Student: The target is a bacterial methylated-DNA--protein-cysteine methyltransferase, with this sequence: MGIAEDDGQIAHVFFEKDSPSVGDEDGEAPVLQEAFQQLNAYFQGRLKTFSLPLCLKGTVFQHKVWQATLQCPYGRTTTYKDLAVYINNPKASRAVGLALNKNPLPIFIPCHRVLGRYGDLTGYRGGLALKETLLQWERGKYS

The starting binder is a nanobody, numbered sequentially along its chain: QVQLQESGGGLVQPGGSLRLSCAASGTTLDSFMNGWYRQAPGKERELVASIFPDGKAKYAESVEGRFTISRDNVKNTLYLQMNSLKPEDTAMYYCRDSDSGSWGQGTQVTVSS

Here is the predicted structure of the unmutated complex.
């Protein structure tokens, strides 16, 4: 997994299947060092809320969806429909899902916490196996 | 086990008021969304009010200005204050927690004209 910054803000997260040839573009930047430390703490179960400057580039609709997703607490889940209600577009559940698939900062913007209305995983940029692992980790730790 | 128990329904005249309560156990009401839904006979269940972690509340157009949702995290209870009730508000009212996806058994509200 790689992380890139832009002007002191976290701008991209890369999974190997997304860009296997792309690594960190500035691995010495202070914001990248902090992001890596927080990710390590998260995967060790010591951190539940990230505090990092994020650079989000996308449409107005995408920004609304990503901002709404940040409201979903650690260890909890919600649905695409509930996010659509939050952003005042209750009929847009499919469009919400498409916006989450374009999330540039998975894990930091916790789209893995968003499920289908029957609890189905549906999709994830890092793959459904990773999505399920993150959910199990947050809900039960070491489960 | 997550359990949601609605109460406070009843028979009222048009223009009257009711306050619905939803007591939760087995979870806390601090998920992404908690909501009140209603289902009239022969109709689909519809969302009428929702509340989010940042304190925002959202309402169906048909109830805006008349209904108020609130959450008491100390009592672990969700409320719906319903004012200026109309015959079209007659329905079974349910609360829902977004994290568990759980529903209560419902409480009947009947507004007779």
């Amino acid at each position: 997994m790689g992380i890139a910054e832009d002007d002191g803000q976290i701008a991209h997260v890369f999974f190997e299947k997304d860009s296997p040839s792309v690594g960190d573009e500035d691995g010495e930047a202070p914001v990248l060092q902090e992001a890596f430390q927080q990710l390590n703490a998260y995967f060790q179960g010591r951190l539940k809320t990230f505090s990092l400057p994020l650079c989000l580039k996308g449409t107005v609709f995408q920004h609304k969806v990503w901002q709404a997703t940040l409201q979903c607490p650690y260890g909890r889940t919600t649905t695409y429909k509930d996010l659509a209600v939050y952003i005042n577009n209750p009929k847009a559940s499919r469009a919400v899902g498409l916006a989450l698939n374009k999330n540039p900062l998975p894990i930091f913007i916790p789209c893995h916490r968003v499920l289908g209305r029957y609890g189905d995983l549906t999709g994830y940029r890092g793959g459904l196996a990773l999505k399920e692992t993150l959910l199990q980790w947050e809900r039960g730790k070491y489960s | 086990q997550v359990q949601l128990q609605e109460s406070g329904g009843g028979l009222v005249q048009p223009g009257g008021s009711l306050r619905l309560s939803c007591a939760a156990s087995g979870t806390t009401l601090d998920s992404f969304m908690n909501g009140w839904y209603r289902q009239a006979p022969g109709k689909e269940r519809e969302l009428v009010a929702s509340i989010f972690p940042d304190g925002k509340a959202k309402y169906a157009e048909s109830v805006e200005g008349r209904f108020t949702i609130s959450r008491d995290n100390v009592k672990n209870t969700l409320y719906l204050q319903m004012n200026s009730l109309k015959p079209e508000d007659t329905a079974m009212y349910y609360c829902r927690d977004s994290d568990s996806g759980s529903w209560g058994q419902g409480t009947q509200v009947t507004v007779s004209s």

Where do they meet?

Tutor: The target site combines helical residues, including Gln71, Asp82, Leu83, Val85 and Tyr86, with loop residues such as Cys72, Pro73, Arg76, Thr77, Thr78 and Asn88. All three of the nanobody's CDR loops reach it. Every structure and effect here is computed from a model's assessment of the interface, not measured.

Student: Round one makes three substitutions in the binder: Asp30Val, Phe32Tyr and Phe52Tyr. What happens?

Tutor: It ranks far below the starting design, which remains the baseline. Valine removes CDR1's salt bridge to target Arg76, while the tyrosines add hydroxyls to rings that pack against the target. The model cannot place this variant reliably, and the three effects cannot be separated.

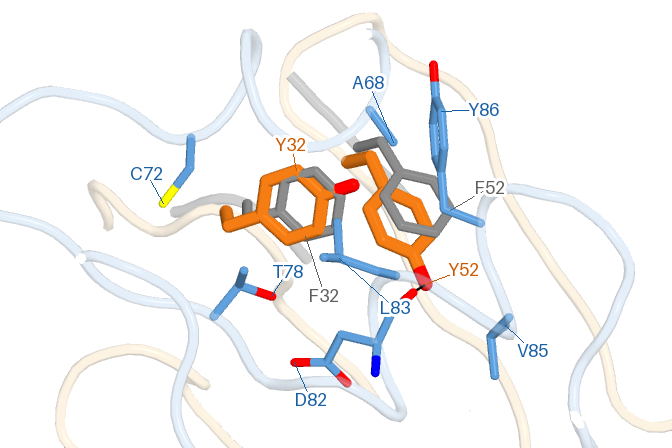
Phe32Tyr and Phe52Tyr near target Cys72, Leu83, Val85 and Tyr86, with old side chains gray, new ones orange and target residues blue. In every panel, a dashed line is a polar contact in that particular model; the discussion ignores those that don't recur across predictions.

Student: What about Asp54Ser, in CDR2?

Tutor: By the model, it is much less likely to bind. Asp54 rests against target Gln71 and Tyr86 and hydrogen-bonds to the tyrosine. Serine may be too short to keep that bond, though no dependable structure emerges to confirm this.

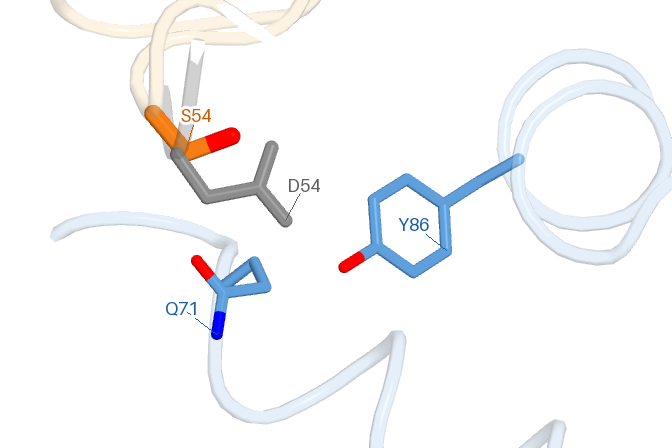
Asp54Ser, overlaid on the baseline pose, beside target Gln71 and Tyr86.

Student: And a larger residue there, Asp54Trp?

Tutor: That also ranks far lower, with its placement uncertain. Tryptophan offers more surface but cannot accept a hydrogen bond as a carboxylate does. Together, the two rounds suggest that target Tyr86 favors a compact acceptor with aspartate's reach.

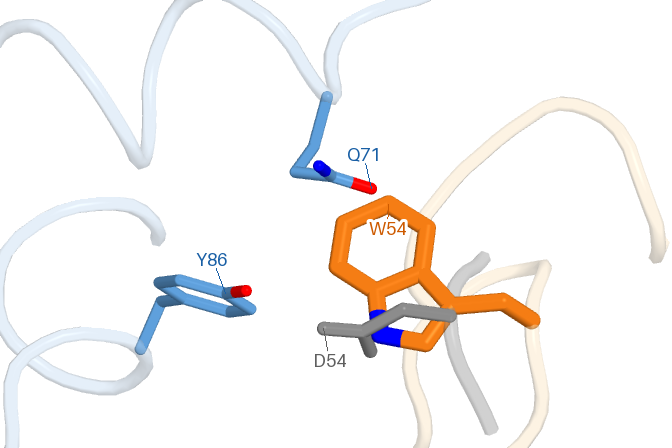
Asp54Trp, overlaid on the baseline pose, beside target Gln71 and Tyr86.

Student: Round four is Asp99Glu, in CDR3. How does it compare?

Tutor: It ranks much lower. Asp99 forms salt bridges with target Arg76 and Arg139, plus hydrogen bonds with Thr77. Glutamate keeps its packing and salt bridge with Arg76 but loses the rest, and binder Lys58 loses its bond to the backbone of target Tyr86. The charge is unchanged, so the extra methylene probably spoils the fit.

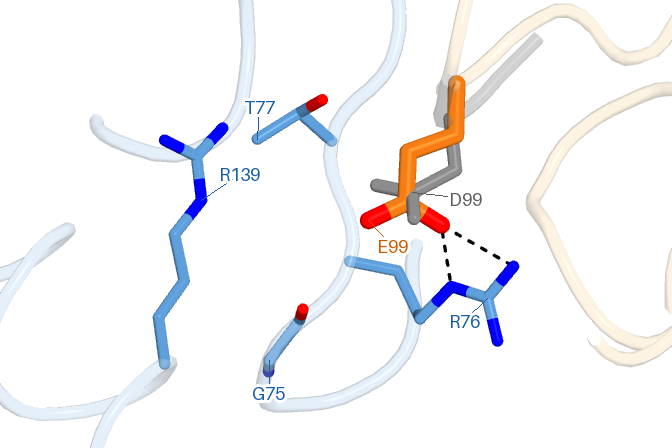
Asp99Glu with target Arg76, Thr77 and Arg139.

Student: What does Phe32Leu do?

Tutor: It makes the design far less likely to bind, by the model. CDR1's Phe32 nestles among target Gln71, Cys72, Thr78, Asp82, Leu83 and Tyr86. The leucine variant has no trustworthy pose, but I infer that being hydrophobic is not enough and that the broad, flat ring matters.

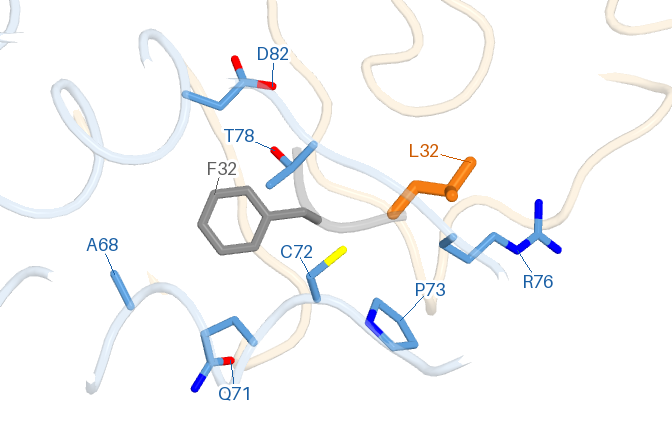
Phe32Leu near target Gln71, Cys72, Thr78 and Asp82.

Student: How does Asp30Ser fare?

Tutor: It ranks well below the baseline, and the model finds no convincing arrangement. Neutral serine cannot replace the salt bridge from Asp30 to target Arg76. As the only substitution, it suggests that this charge pairing is important.

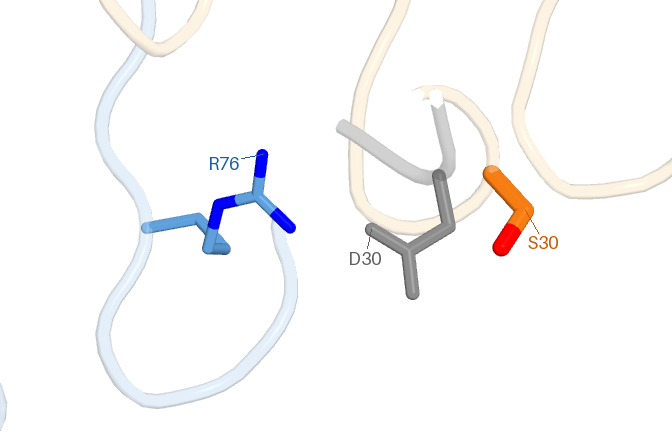
Asp30Ser, overlaid on the baseline pose, with target Arg76.

Student: Round seven combines Ser31Leu, Ser50Gly and Ser98Asn. What is the result?

Tutor: A much lower ranking, with no settled pose. These serines only graze the target: Ser31 at Arg76, Ser50 at Val85, and Ser98 at Thr77, Thr78 and Asp82. Such light contacts do not explain the drop, although crowding or altered loop shape might.

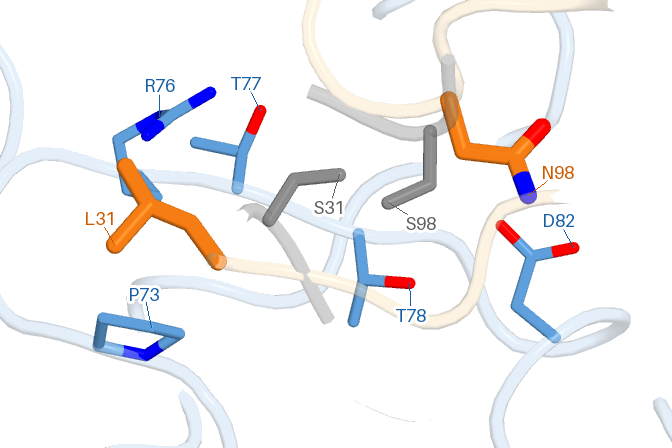
Ser98Asn and Ser31Leu, overlaid on the baseline pose, near target Arg76, Thr77, Thr78 and Asp82.

Student: What about Ser31Asp, Phe32Ser and Phe52Met?

Tutor: The model finds this variant much less likely to bind and cannot position it with confidence. It gains an acid near target Arg76 but gives up both Phe32's ring and the CDR2 ring that covers target Val85 and Tyr86. Lost packing is a plausible cause, though no substitution is isolated.

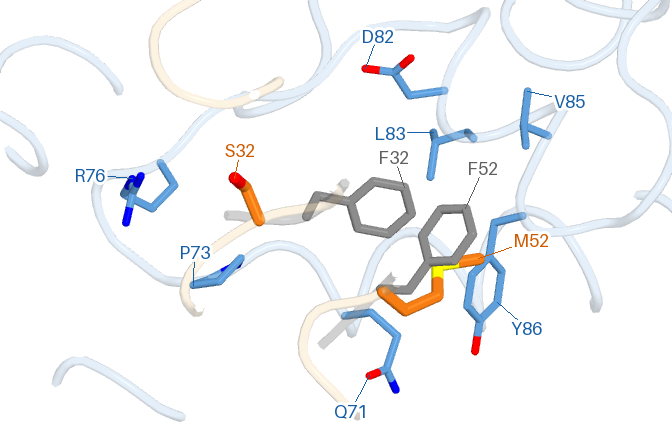
Phe32Ser and Phe52Met, overlaid on the baseline pose, near target Gln71, Leu83, Val85 and Tyr86.

Student: Round nine is Met33Ile. Where does it land?

Tutor: Far lower in the ranking. Met33, in CDR1, lies against target Asp82 and Val85. Isoleucine is shorter and branches near the backbone, so it may not follow the path of flexible methionine. There is no reliable structure to check that against.

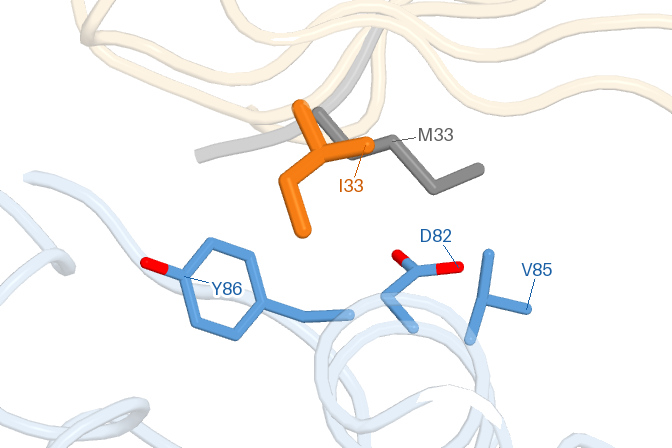
Met33Ile, overlaid on the baseline pose, near target Asp82, Val85 and Tyr86.

Student: And Asp30Ser with Phe52Trp and Asp97Leu?

Tutor: That ranks far lower too, with the pose unresolved. Tryptophan enlarges the ring beside target Val85 and Tyr86, and CDR3's Asp97 has no lasting target contact to lose. Asp30Ser already causes a large drop alone, so we learn little about the other two.

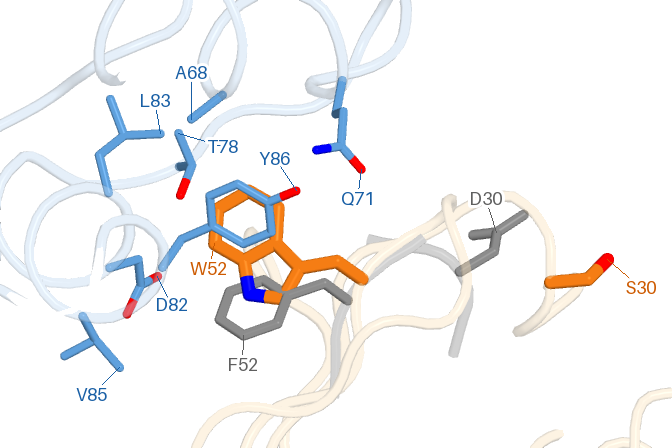
Phe52Trp and Asp30Ser, with target residues including Gln71, Val85 and Tyr86.

Student: What comes of Ser31Gln, Met33Lys and Asp99Gln?

Tutor: The design is far less likely to bind, by the model, and has no clear placement. Glutamine enlarges position 31, lysine brings a charge beside hydrophobic target Val85, and position 99 loses the charge that pairs with target Arg76. Any of these could contribute.

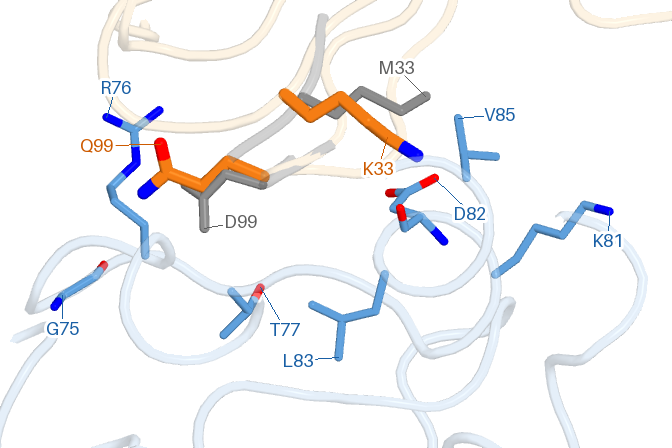
Asp99Gln and Met33Lys, overlaid on the baseline pose, near target Arg76, Thr77, Asp82 and Val85.

Student: Round twelve is Phe52Leu by itself. What happens?

Tutor: It ranks much lower. Leucine keeps contact with target Tyr86 but touches Gln71 in place of Val85. Binder Met33 also trades Val85 for Tyr86, binder Phe32 leaves target Asp82, and binder Asp54 loses its hydrogen bond to Tyr86. The phenyl ring seems to hold its neighbors in position as well as covering the helix.

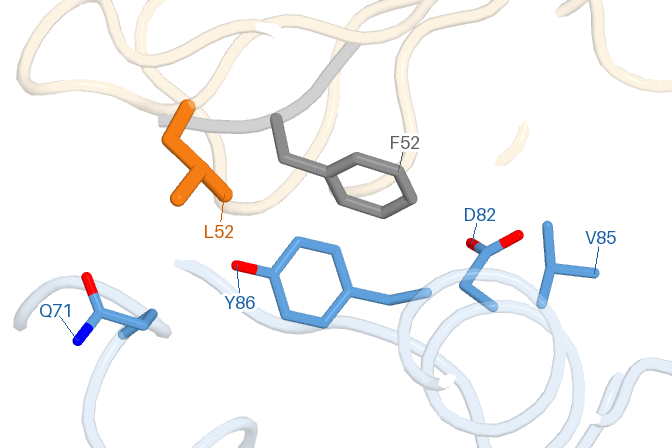
Phe52Leu with target Gln71, Asp82, Val85 and Tyr86.

Student: How about Ser31Asp, Phe32Tyr and Asp99Ser?

Tutor: They rank far below the baseline, which is still the starting design. The variant removes the acid at 99, adds one at 31 and puts a hydroxyl on the closely surrounded ring at 32. With no credible pose, I can only say that the new acid near target Arg76 does not rescue this combination.

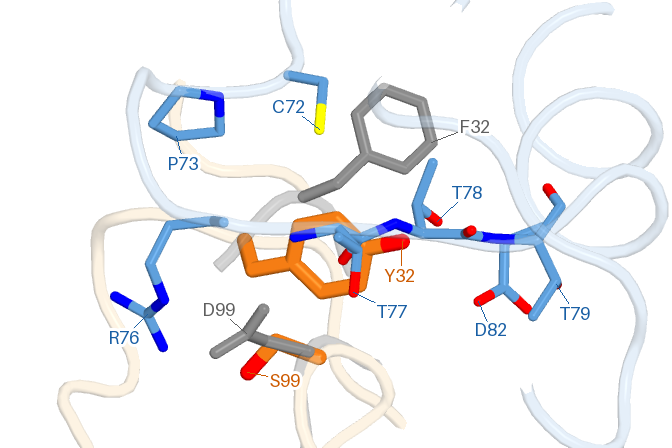
Phe32Tyr and Asp99Ser, overlaid on the baseline pose, near target Cys72, Arg76, Thr77 and Asp82.

Student: Round fourteen is Lys58Asn, in CDR2. How does it do?

Tutor: It is more likely to bind, by the model, and becomes the baseline. Lys58 leans on target Tyr86 and hydrogen-bonds to its backbone and to Asn88. Asparagine keeps the Asn88 bond and bonds to the backbone of target Val85, while binder Lys56 takes over the Tyr86 backbone. The shorter amide appears to let both residues engage the end of this helix.

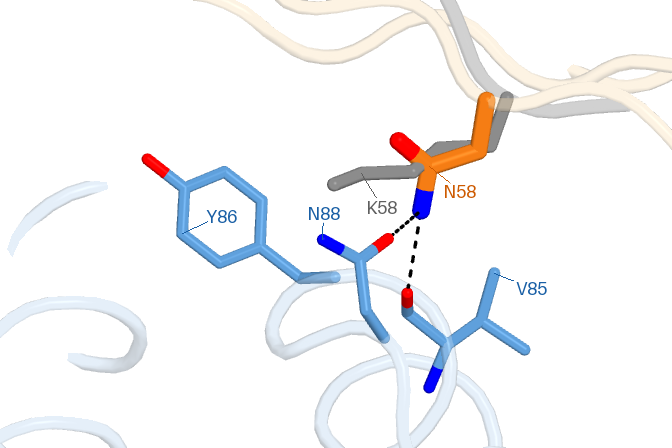
Lys58Asn with target Val85, Tyr86 and Asn88.

Student: On that baseline, what do Ser31Phe, Lys56Trp and Asp99Thr do?

Tutor: The variant ranks far lower, so none is kept. Phenylalanine adds bulk where Ser31 brushes target Pro73 and Arg76, tryptophan replaces the lysine bonded to the Tyr86 backbone, and threonine cannot form a salt bridge with Arg76. The pose is too uncertain to show which matters most.

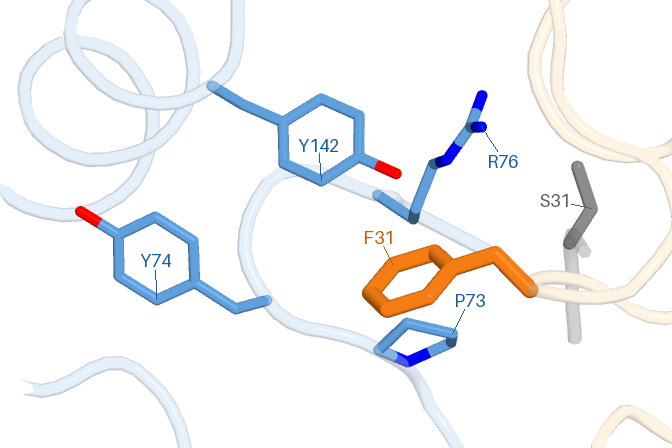
Ser31Phe, overlaid on the baseline pose, near target Pro73, Tyr74, Arg76 and Tyr142.

Student: And Asn34Ser, Pro53Arg and Asp97Thr?

Tutor: This design ranks higher, and all three carry forward. In CDR2, Arg53 lies against target Pro73, whereas Pro53 meets Gln71. Thr97 just reaches target Arg76, and position 34 has no stable target contact before or after.

Elsewhere, binder Lys56 gains a hydrogen bond to target Asn88, and binder Ser98 touches and hydrogen-bonds to target Thr78. Binder Asp54 loses contact with target Gln71, and binder Arg96 loses its salt bridge to target Asp82. The loops may settle into a better fit, but no single substitution can take the credit.

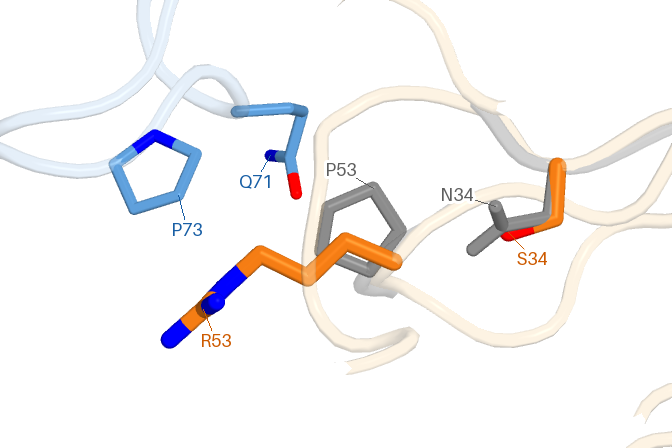
Pro53Arg and Asn34Ser, with target Gln71 and Pro73.

Student: Which design is best overall?

Tutor: That one, carrying Asn34Ser, Pro53Arg, Lys58Asn and Asp97Thr. It ranks far above the start, and its predicted interface is confident. Its sequence is: QVQLQESGGGLVQPGGSLRLSCAASGTTLDSFMSGWYRQAPGKERELVASIFRDGKANYAESVEGRFTISRDNVKNTLYLQMNSLKPEDTAMYYCRTSDSGSWGQGTQVTVSS

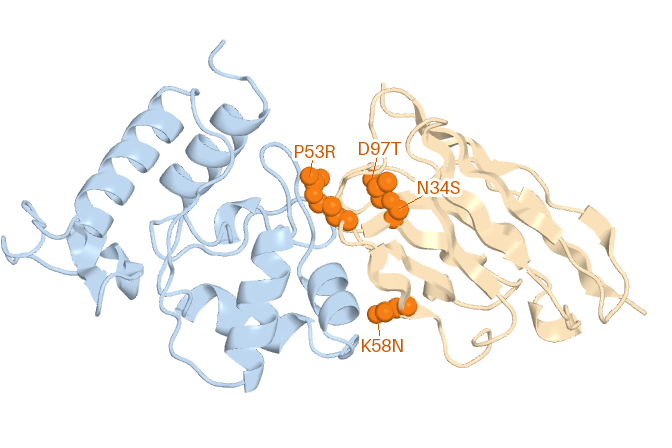
The whole final complex, with the target pale blue, the binder pale orange and side chains that differ from the start as orange spheres.

Student: So what does this target want from a binder?

Tutor: The predictions favor a hydrophobic core of binder Phe32, Met33 and Phe52 against the target's Asp82 to Tyr86 stretch, with framework Leu47 also touching Val85. Around it, they favor aspartates at binder positions 30 and 99 to pair with target Arg76, and at 54 to hydrogen-bond with Tyr86.

The predicted gains come at the edges. Asn58 works with Lys56 to hydrogen-bond around target Val85, Tyr86 and Asn88, while Ser34, Arg53 and Thr97 are supported only as a group.

The predictions argue against trading either ring for leucine, putting branched isoleucine at 33, or changing the length or charge of those three aspartates. Even substitutions that look conservative rank far lower there, so shape and reach appear to matter as much as chemical class.